Researcher: The target is the Na+-translocating membrane potential-generating system MpsC domain-containing protein from Nitrospirota, possibly just one domain of it: MSSGRTKGDMEAAMRTAVIKFEQEFMGRGPDDVKAFIVRDQVLIRLKGVLTPAERQLAKTADGIDMVKRLRQNLIAQGRDKLCEQISQITGVKATALFTDIDAQIGERVIVFALEKDLEALVR

The starting design is a 66-residue minibinder: SKLTEAEKERKEGEIVAKMLRQMQEFEDIMEKNGPKLSMEEKHQHMREFYRKLDEGQEEVEEVERQ

The two are predicted to dock like this:
């Protein structure tokens, strides 16, 4: 239950949950994660998400496409778990997860759609 | 070093091509068999796959050191 938690406390908890998810599903954690609560959404920015092997593969157009497909498939495996964790941390149901990765710079964005405006609740 | 830059580039290209084939094979296996696998079995296959990719990258780095 998120009652009594600040916006910053929830953002830090979501950062931790996402790092742990990346370690479990992608083989290593990212270099940096930032979480932002914006109205009825949570934006997660991840940097340094590719392994050295994936960075090597991403030097070609074919490799870029394959790394993106691999990463999309892997996050799909853990989508429900990650949404549940966000819901538990915030106290607001996460109803959708949108994501994309840029294999050339090694950054990912994840956006959670929430059932209601979380930012209004933590004032 | 024992290798010219051209020889390094060729050897690295061969290693990278193998890594791309391993990735394609992994995707094919998961597409075919994934629905039948438990979450733990999927995690085990993913860890093993990343281990193989890491081995390929180590081979690339060894070529660079020569």
């Amino acid at each position: 239950m998120s009652s009594g938690r600040t916006k910053g406390d929830m953002e830090a908890a979501m950062r931790t949950a996402v790092i742990k998810f990346e370690q479990e599903f992608m083989g290593r954690g990212p270099d940096d994660v930032k979480a932002f609560i914006v109205r009825d959404q949570v934006l997660i920015r991840l940097k340094g998400v590719l392994t050295p092997a994936e960075r090597q593969l991403a030097k070609t157009a074919d490799g870029i496409d394959m790394v993106k497909r691999l990463r999309q498939n892997l996050i799909a495996q853990g989508r429900d778990k990650l949404c549940e964790q966000i819901s538990q941390i915030t106290g607001v149901k996460a109803t959708a997860l949108f994501t994309d990765i840029d294999a050339q710079i090694g950054e990912r964005v994840i956006v959670f759609a929430l059932e209601k405006d979380l930012e209004a609740l933590v004032r | 070093s024992k290798l010219t830059e051209a020889e390094k580039e060729r050897k690295e290209g061969e290693i990278v091509a193998k890594m791309l084939r391993q990735m394609q094979e992994f995707e094919d296996i998961m597409e075919k068999n994934g629905p039948k696998l438990s979450m733990e079995e999927k995690h085990q296959h993913m860890r093993e796959f990343y281990r193989k990719l890491d081995e390929g990258q180590e081979e690339v780095e060894e070529v660079e050191r020569q």

Where do they meet?

Modeller: Two binder helices lie against a mostly helical site. The target offers a nonpolar surface that includes Phe25, Met26, Ala53, Leu57, Met66, Leu70 and Leu74, alongside polar residues such as Glu54, Arg69 and Gln77. Every structure and outcome here is predicted, and none is measured.

Researcher: What does changing binder Glu27 to Leu do?

Modeller: Glu27, in the first helix, forms a salt bridge with target Arg69. The substitution gives a better predicted binder and is carried forward. Leu27 rests against target Arg69 and Asn73, while binder Gln24 picks up a hydrogen bond to that arginine. Leucine may cover the arginine's hydrocarbon stem and leave its charged tip to Gln24.

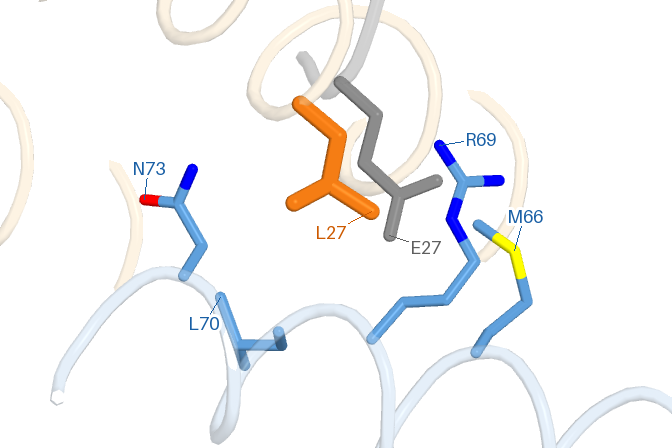
Binder Glu27 to Leu near target Arg69 and Asn73, with the old side chain gray, the new one orange and target residues blue. These views use one predicted model apiece and draw its polar contacts as dashes; a bond that most other predictions lack is treated as absent in the text.

Researcher: And binder Glu31 to Gln?

Modeller: In the best design so far, Glu31, a turn further along, makes a salt bridge with target Arg69. Predicted binding is about the same with glutamine, so Glu31 stays. Gln31 has no lasting target contact, which suggests that this charge pair contributes little.

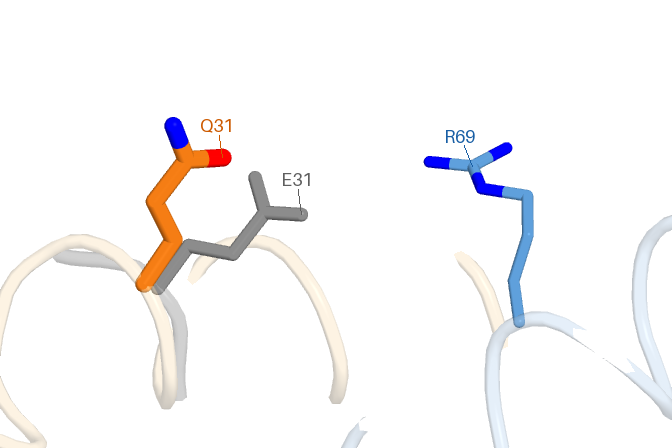
Binder Glu31 to Gln, beside target Arg69.

Researcher: What about binder Met23 to Tyr?

Modeller: Met23 reaches from the first helix to target Met66 and Leu70. This design is a poorer predicted binder than the best so far. Tyr23 touches more of the target, adding Leu57, Val67 and a hydrogen bond to Glu54, but binder Gln24 loses its bond to target Arg69. The rigid ring probably fits only at its neighbours' expense.

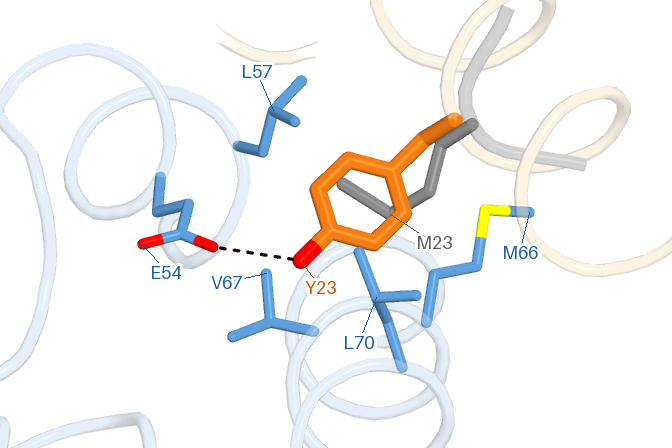
Binder Met23 to Tyr, among target Glu54, Leu57, Met66, Val67 and Leu70.

Researcher: In the binder's second helix, how does Tyr50 to Asn fare?

Modeller: Tyr50 lies against target Met26, Thr51, Glu54 and Leu70, and hydrogen-bonds to that glutamate. Asparagine makes a poorer predicted binder. It only grazes target Met26 and Gly27, and seems too short to fill the ring's space or reach its polar partner.

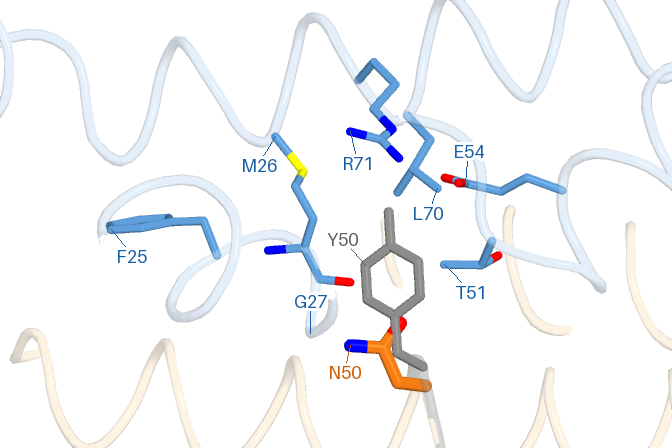
Binder Tyr50 to Asn, with target Met26, Gly27, Thr51, Glu54 and Leu70.

Researcher: And Tyr50 to Glu at the same position?

Modeller: This also removes the ring and its bond to target Glu54. The result is a poorer predicted binder, so tyrosine remains. Glu50 hydrogen-bonds to the backbone of target Gly27, which apparently cannot make up for the lost aromatic packing.

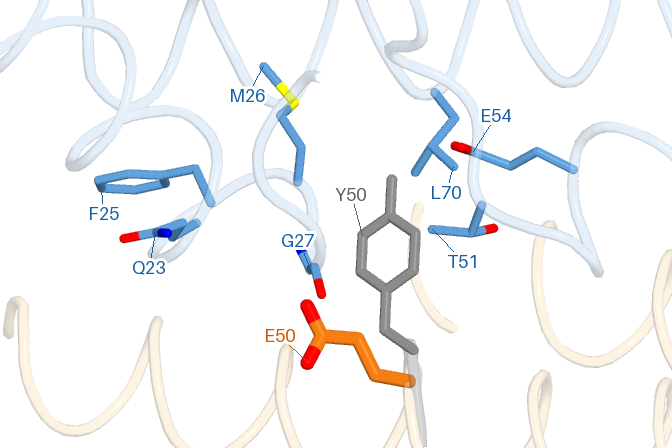
Binder Tyr50 to Glu, near target Met26, Gly27 and Glu54.

Researcher: What happens with binder Leu53 to Arg?

Modeller: Leu53, in the second helix, touches target Ala53 and Leu57. With arginine, the design is a far poorer predicted binder. It cannot be placed reliably on the target, so there are no new contacts to read. A long, positively charged side chain may be hard to accommodate here.

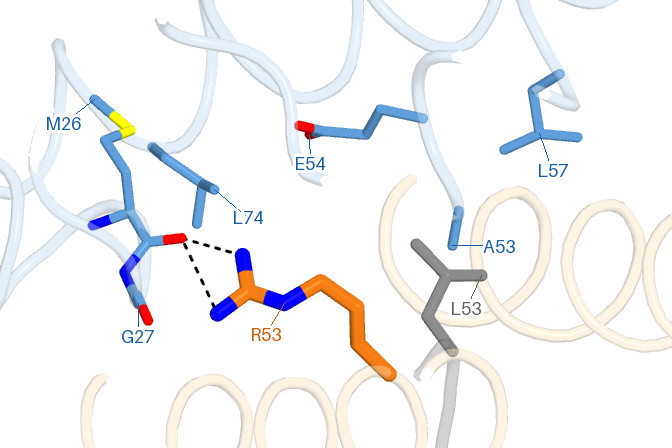
Binder Leu53 to Arg, with target Ala53, Glu54 and Leu57.

Researcher: How about binder Met39 to Gln?

Modeller: Met39, early in the second helix, leans on target Phe25. The substitution yields a poorer predicted binder. Gln39 only brushes target Phe25, Gln77 and Lys81. Although similar in length, a polar amide is probably a worse partner for the aromatic ring than methionine's thioether.

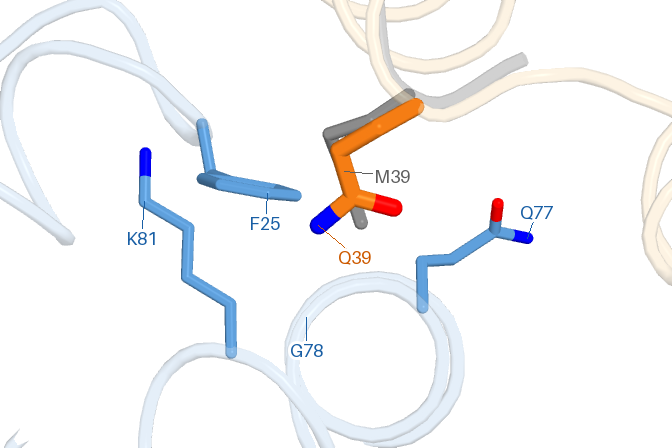
Binder Met39 to Gln, near target Phe25, Gln77 and Lys81.

Researcher: What comes of binder Gln57 to Tyr?

Modeller: Gln57, toward the other end of that helix, covers target Pro52, Ala53 and Gln56. Predicted binding is essentially unchanged, and glutamine stays. Tyr57 covers the same residues, with gains and losses elsewhere, so this edge appears to accept a ring without rewarding it.

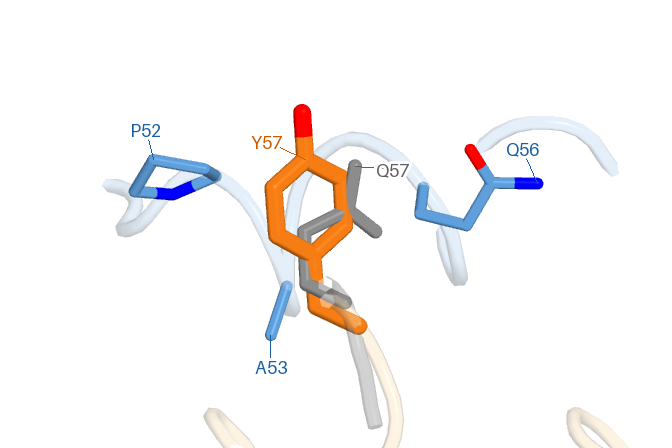
Binder Gln57 to Tyr, against target Pro52, Ala53 and Gln56.

Researcher: And binder Leu53 to Glu?

Modeller: This puts an acid where leucine meets target Ala53 and Leu57. The design is neither a better nor a poorer predicted binder, so Leu53 is retained. Glu53 still touches target Ala53 and hydrogen-bonds to target Thr51. However, it sits near the like charge of target Glu54, which loses its bond to binder Tyr50. These effects may cancel, and the position evidently can tolerate a charge.

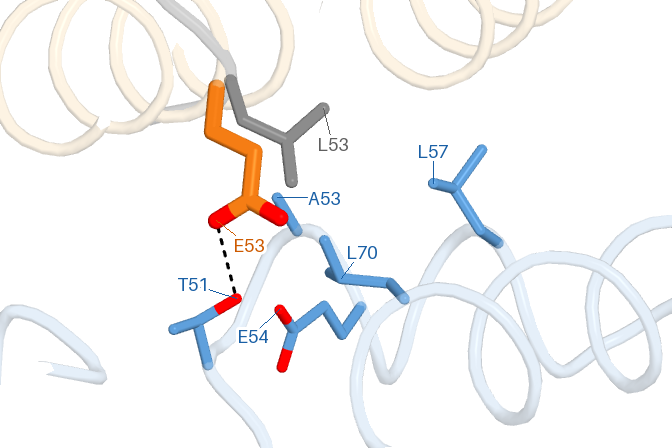
Binder Leu53 to Glu, beside target Thr51, Ala53, Glu54 and Leu57.

Researcher: What does binder Arg47 to Lys do?

Modeller: Arg47, midway along the second helix, hydrogen-bonds to the backbone of target Glu24. The prediction is about level with the best design so far, which stands. Lys47 finds no stable partner, while binder Tyr50 gains a bond to the backbone of target Met26. Either the arginine's bond matters little or the rearrangement offsets its loss.

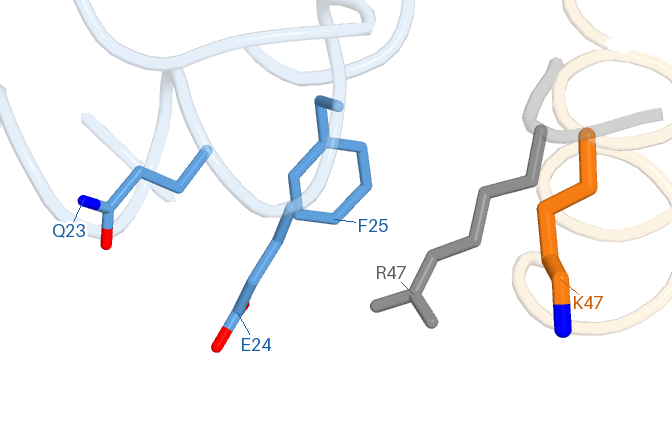
Binder Arg47 to Lys, near target Gln23, Glu24 and Phe25.

Researcher: And its neighbour, Met46 to Lys?

Modeller: Binder Met46 contacts target Phe25, Leu74 and Gln77. Lysine makes a better predicted binder, and joins Leu27 in the best design so far. Lys46 still lies against target Phe25 and Leu74 and adds a hydrogen bond to the backbone of target Glu24. Binder His43 also gains a bond to that glutamate. Lysine's carbon chain likely stands in for methionine while its amine reaches a carbonyl oxygen.

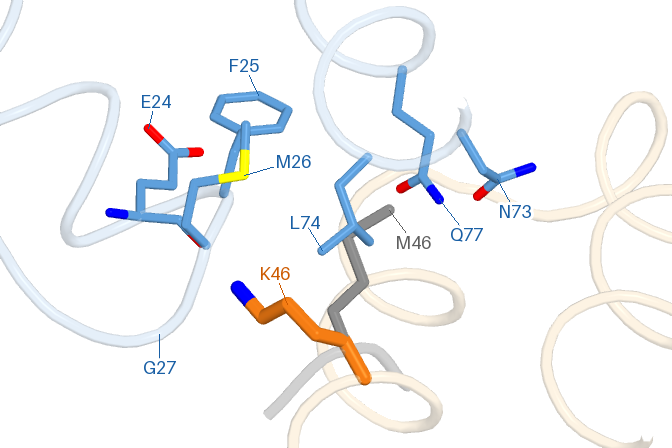
Binder Met46 to Lys, with target Glu24, Phe25, Leu74 and Gln77.

Researcher: Back in the binder's first helix, what about Gln24 to Met?

Modeller: Gln24 touches target Met66 and hydrogen-bonds to target Arg69. This design is a much poorer predicted binder, with no dependable arrangement on the target. Methionine lacks the amide oxygen that can accept the arginine's bond, which may be part of the reason.

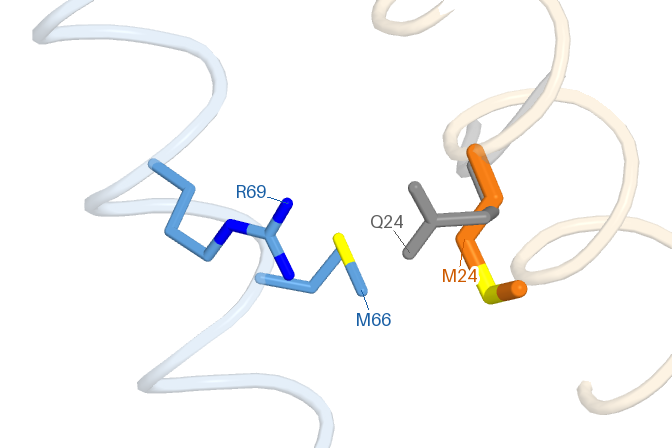
Binder Gln24 to Met, beside target Met66 and Arg69.

Researcher: How does binder Asp54 to Gly turn out?

Modeller: Asp54, in the second helix, makes only glancing contact with target Ala53. Glycine leaves a far poorer predicted binder. Gly54 has no persistent target contact, and further away binder Met39 and His43 lose their contacts with target Phe25 and Glu24, respectively. The local contact does not explain so large a drop; glycine's flexibility may destabilize the helix.

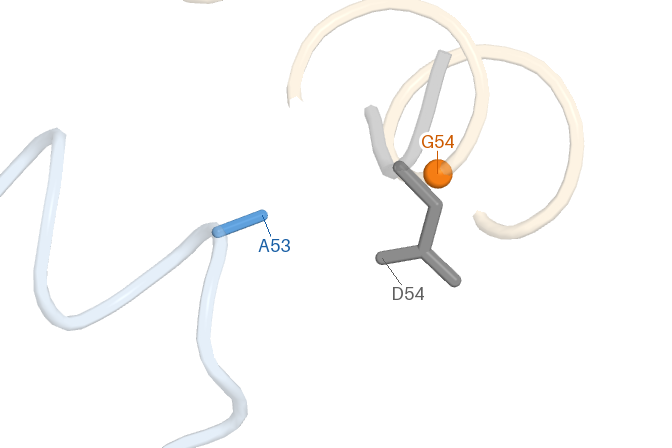
Binder Asp54 to Gly, near target Ala53.

Researcher: What about binder Gln24 to Lys?

Modeller: This replaces the amide that sits by target Met66 and bonds to target Arg69. A poorer predicted binder results, and Gln24 stays. Lys24 keeps the methionine contact but not the hydrogen bond. Neither replacement tried here offers the arginine a good acceptor, though the contacts do not explain why methionine costs more.

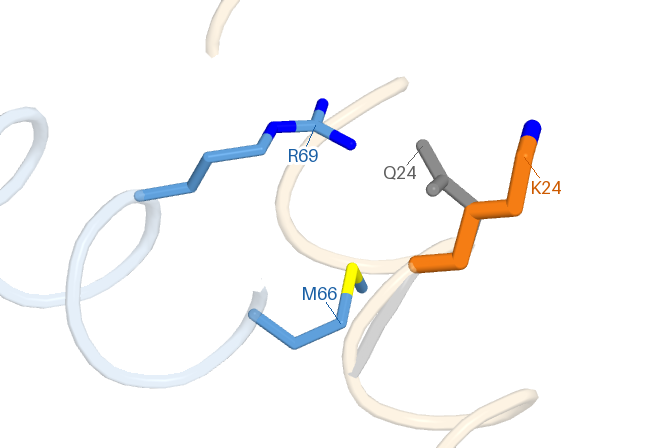
Binder Gln24 to Lys, with target Met66 and Arg69.

Researcher: And binder Leu53 to Trp?

Modeller: Leucine's partners are still target Ala53 and Leu57. The tryptophan design is a far poorer predicted binder, and its placement is too uncertain to interpret. Since arginine also fares badly while glutamate is tolerated, size seems to matter more here than nonpolar character.

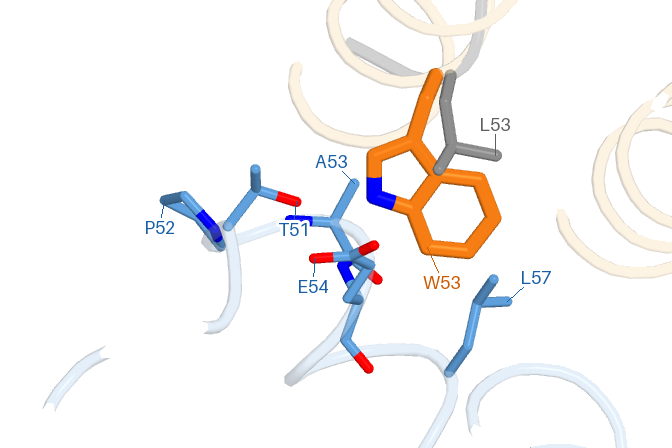
Binder Leu53 to Trp, laid onto the earlier design's pose near target Ala53, Glu54 and Leu57.

Researcher: What happens with binder Tyr50 to Lys?

Modeller: In the best design so far, Tyr50 contacts target Thr51, Glu54 and Leu74 and hydrogen-bonds to the glutamate. Lysine gives a much poorer predicted binder, with no trustworthy model of the complex. It could in principle pair with that glutamate, but like asparagine and glutamate it lacks the broad ring this spot appears to need.

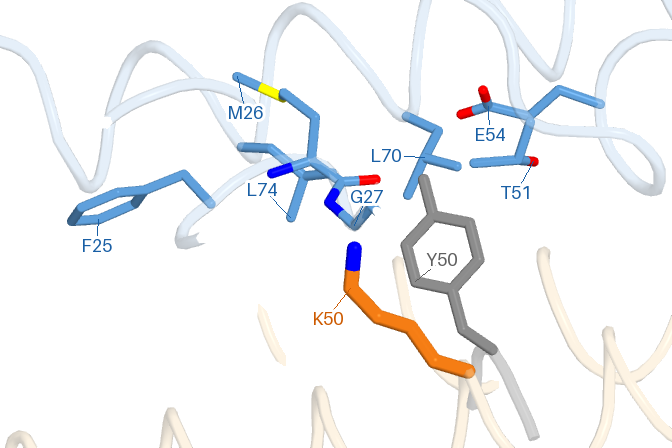
Binder Tyr50 to Lys, among target Thr51, Glu54, Leu70 and Leu74.

Researcher: How about binder Phe49 to Leu?

Modeller: Phe49, in the second helix, rests on target Leu70. This design is a far better predicted binder, and the substitution is kept. Leu49 touches the same residue. Elsewhere, binder Tyr50 gains a hydrogen bond to target Arg71, binder Met23 reaches target Leu57 and binder Lys46 reaches target Met26, while binder Leu53 loses its target contacts. The smaller side chain may let the helices settle differently, though its own contact does not explain the gain.

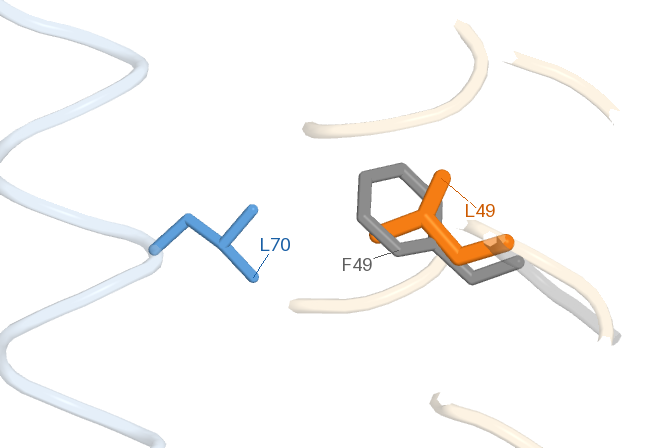
Binder Phe49 to Leu, against target Leu70.

Researcher: Which design is best overall?

Modeller: The one combining Glu27 to Leu, Met46 to Lys and Phe49 to Leu. It is a far better predicted binder than the start, with a confidently modelled interface: SKLTEAEKERKEGEIVAKMLRQMQEFLDIMEKNGPKLSMEEKHQHKRELYRKLDEGQEEVEEVERQ

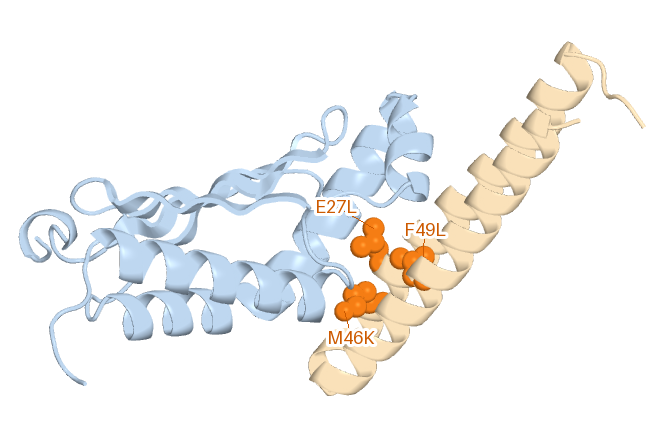
The whole final complex, with the target pale blue, the binder pale orange and its changed side chains, Leu27, Lys46 and Leu49, as orange spheres.

Researcher: So what does this target want from a binder?

Modeller: The predictions favor nonpolar side chains over the target's Leu57, Met66, Leu70 and Leu74. The binder supplies Met19, Leu20, Met23, Phe26 and Leu49, although only positions 23 and 49 among these are varied, and both do better without the aromatic ring. Binder position 50 is different: tyrosine, which packs broadly and bonds to target Glu54 and Arg71, is preferred over every replacement tried.

Around that core, the predictions favor a hydrogen-bond acceptor at binder position 24 and leucine at 27, both facing target Arg69. By target Phe25, they favor methionine at binder position 39 and lysine at 46, which combines packing with a backbone hydrogen bond. Binder positions 31, 47 and 57 tolerate the substitutions tried.

In the binder, they argue against bulky residues at 53, glycine at helical position 54, and giving up the amide at 24 or the ring at 50. Extra contacts at one position are a poor guide to predicted binding when neighbouring residues lose theirs.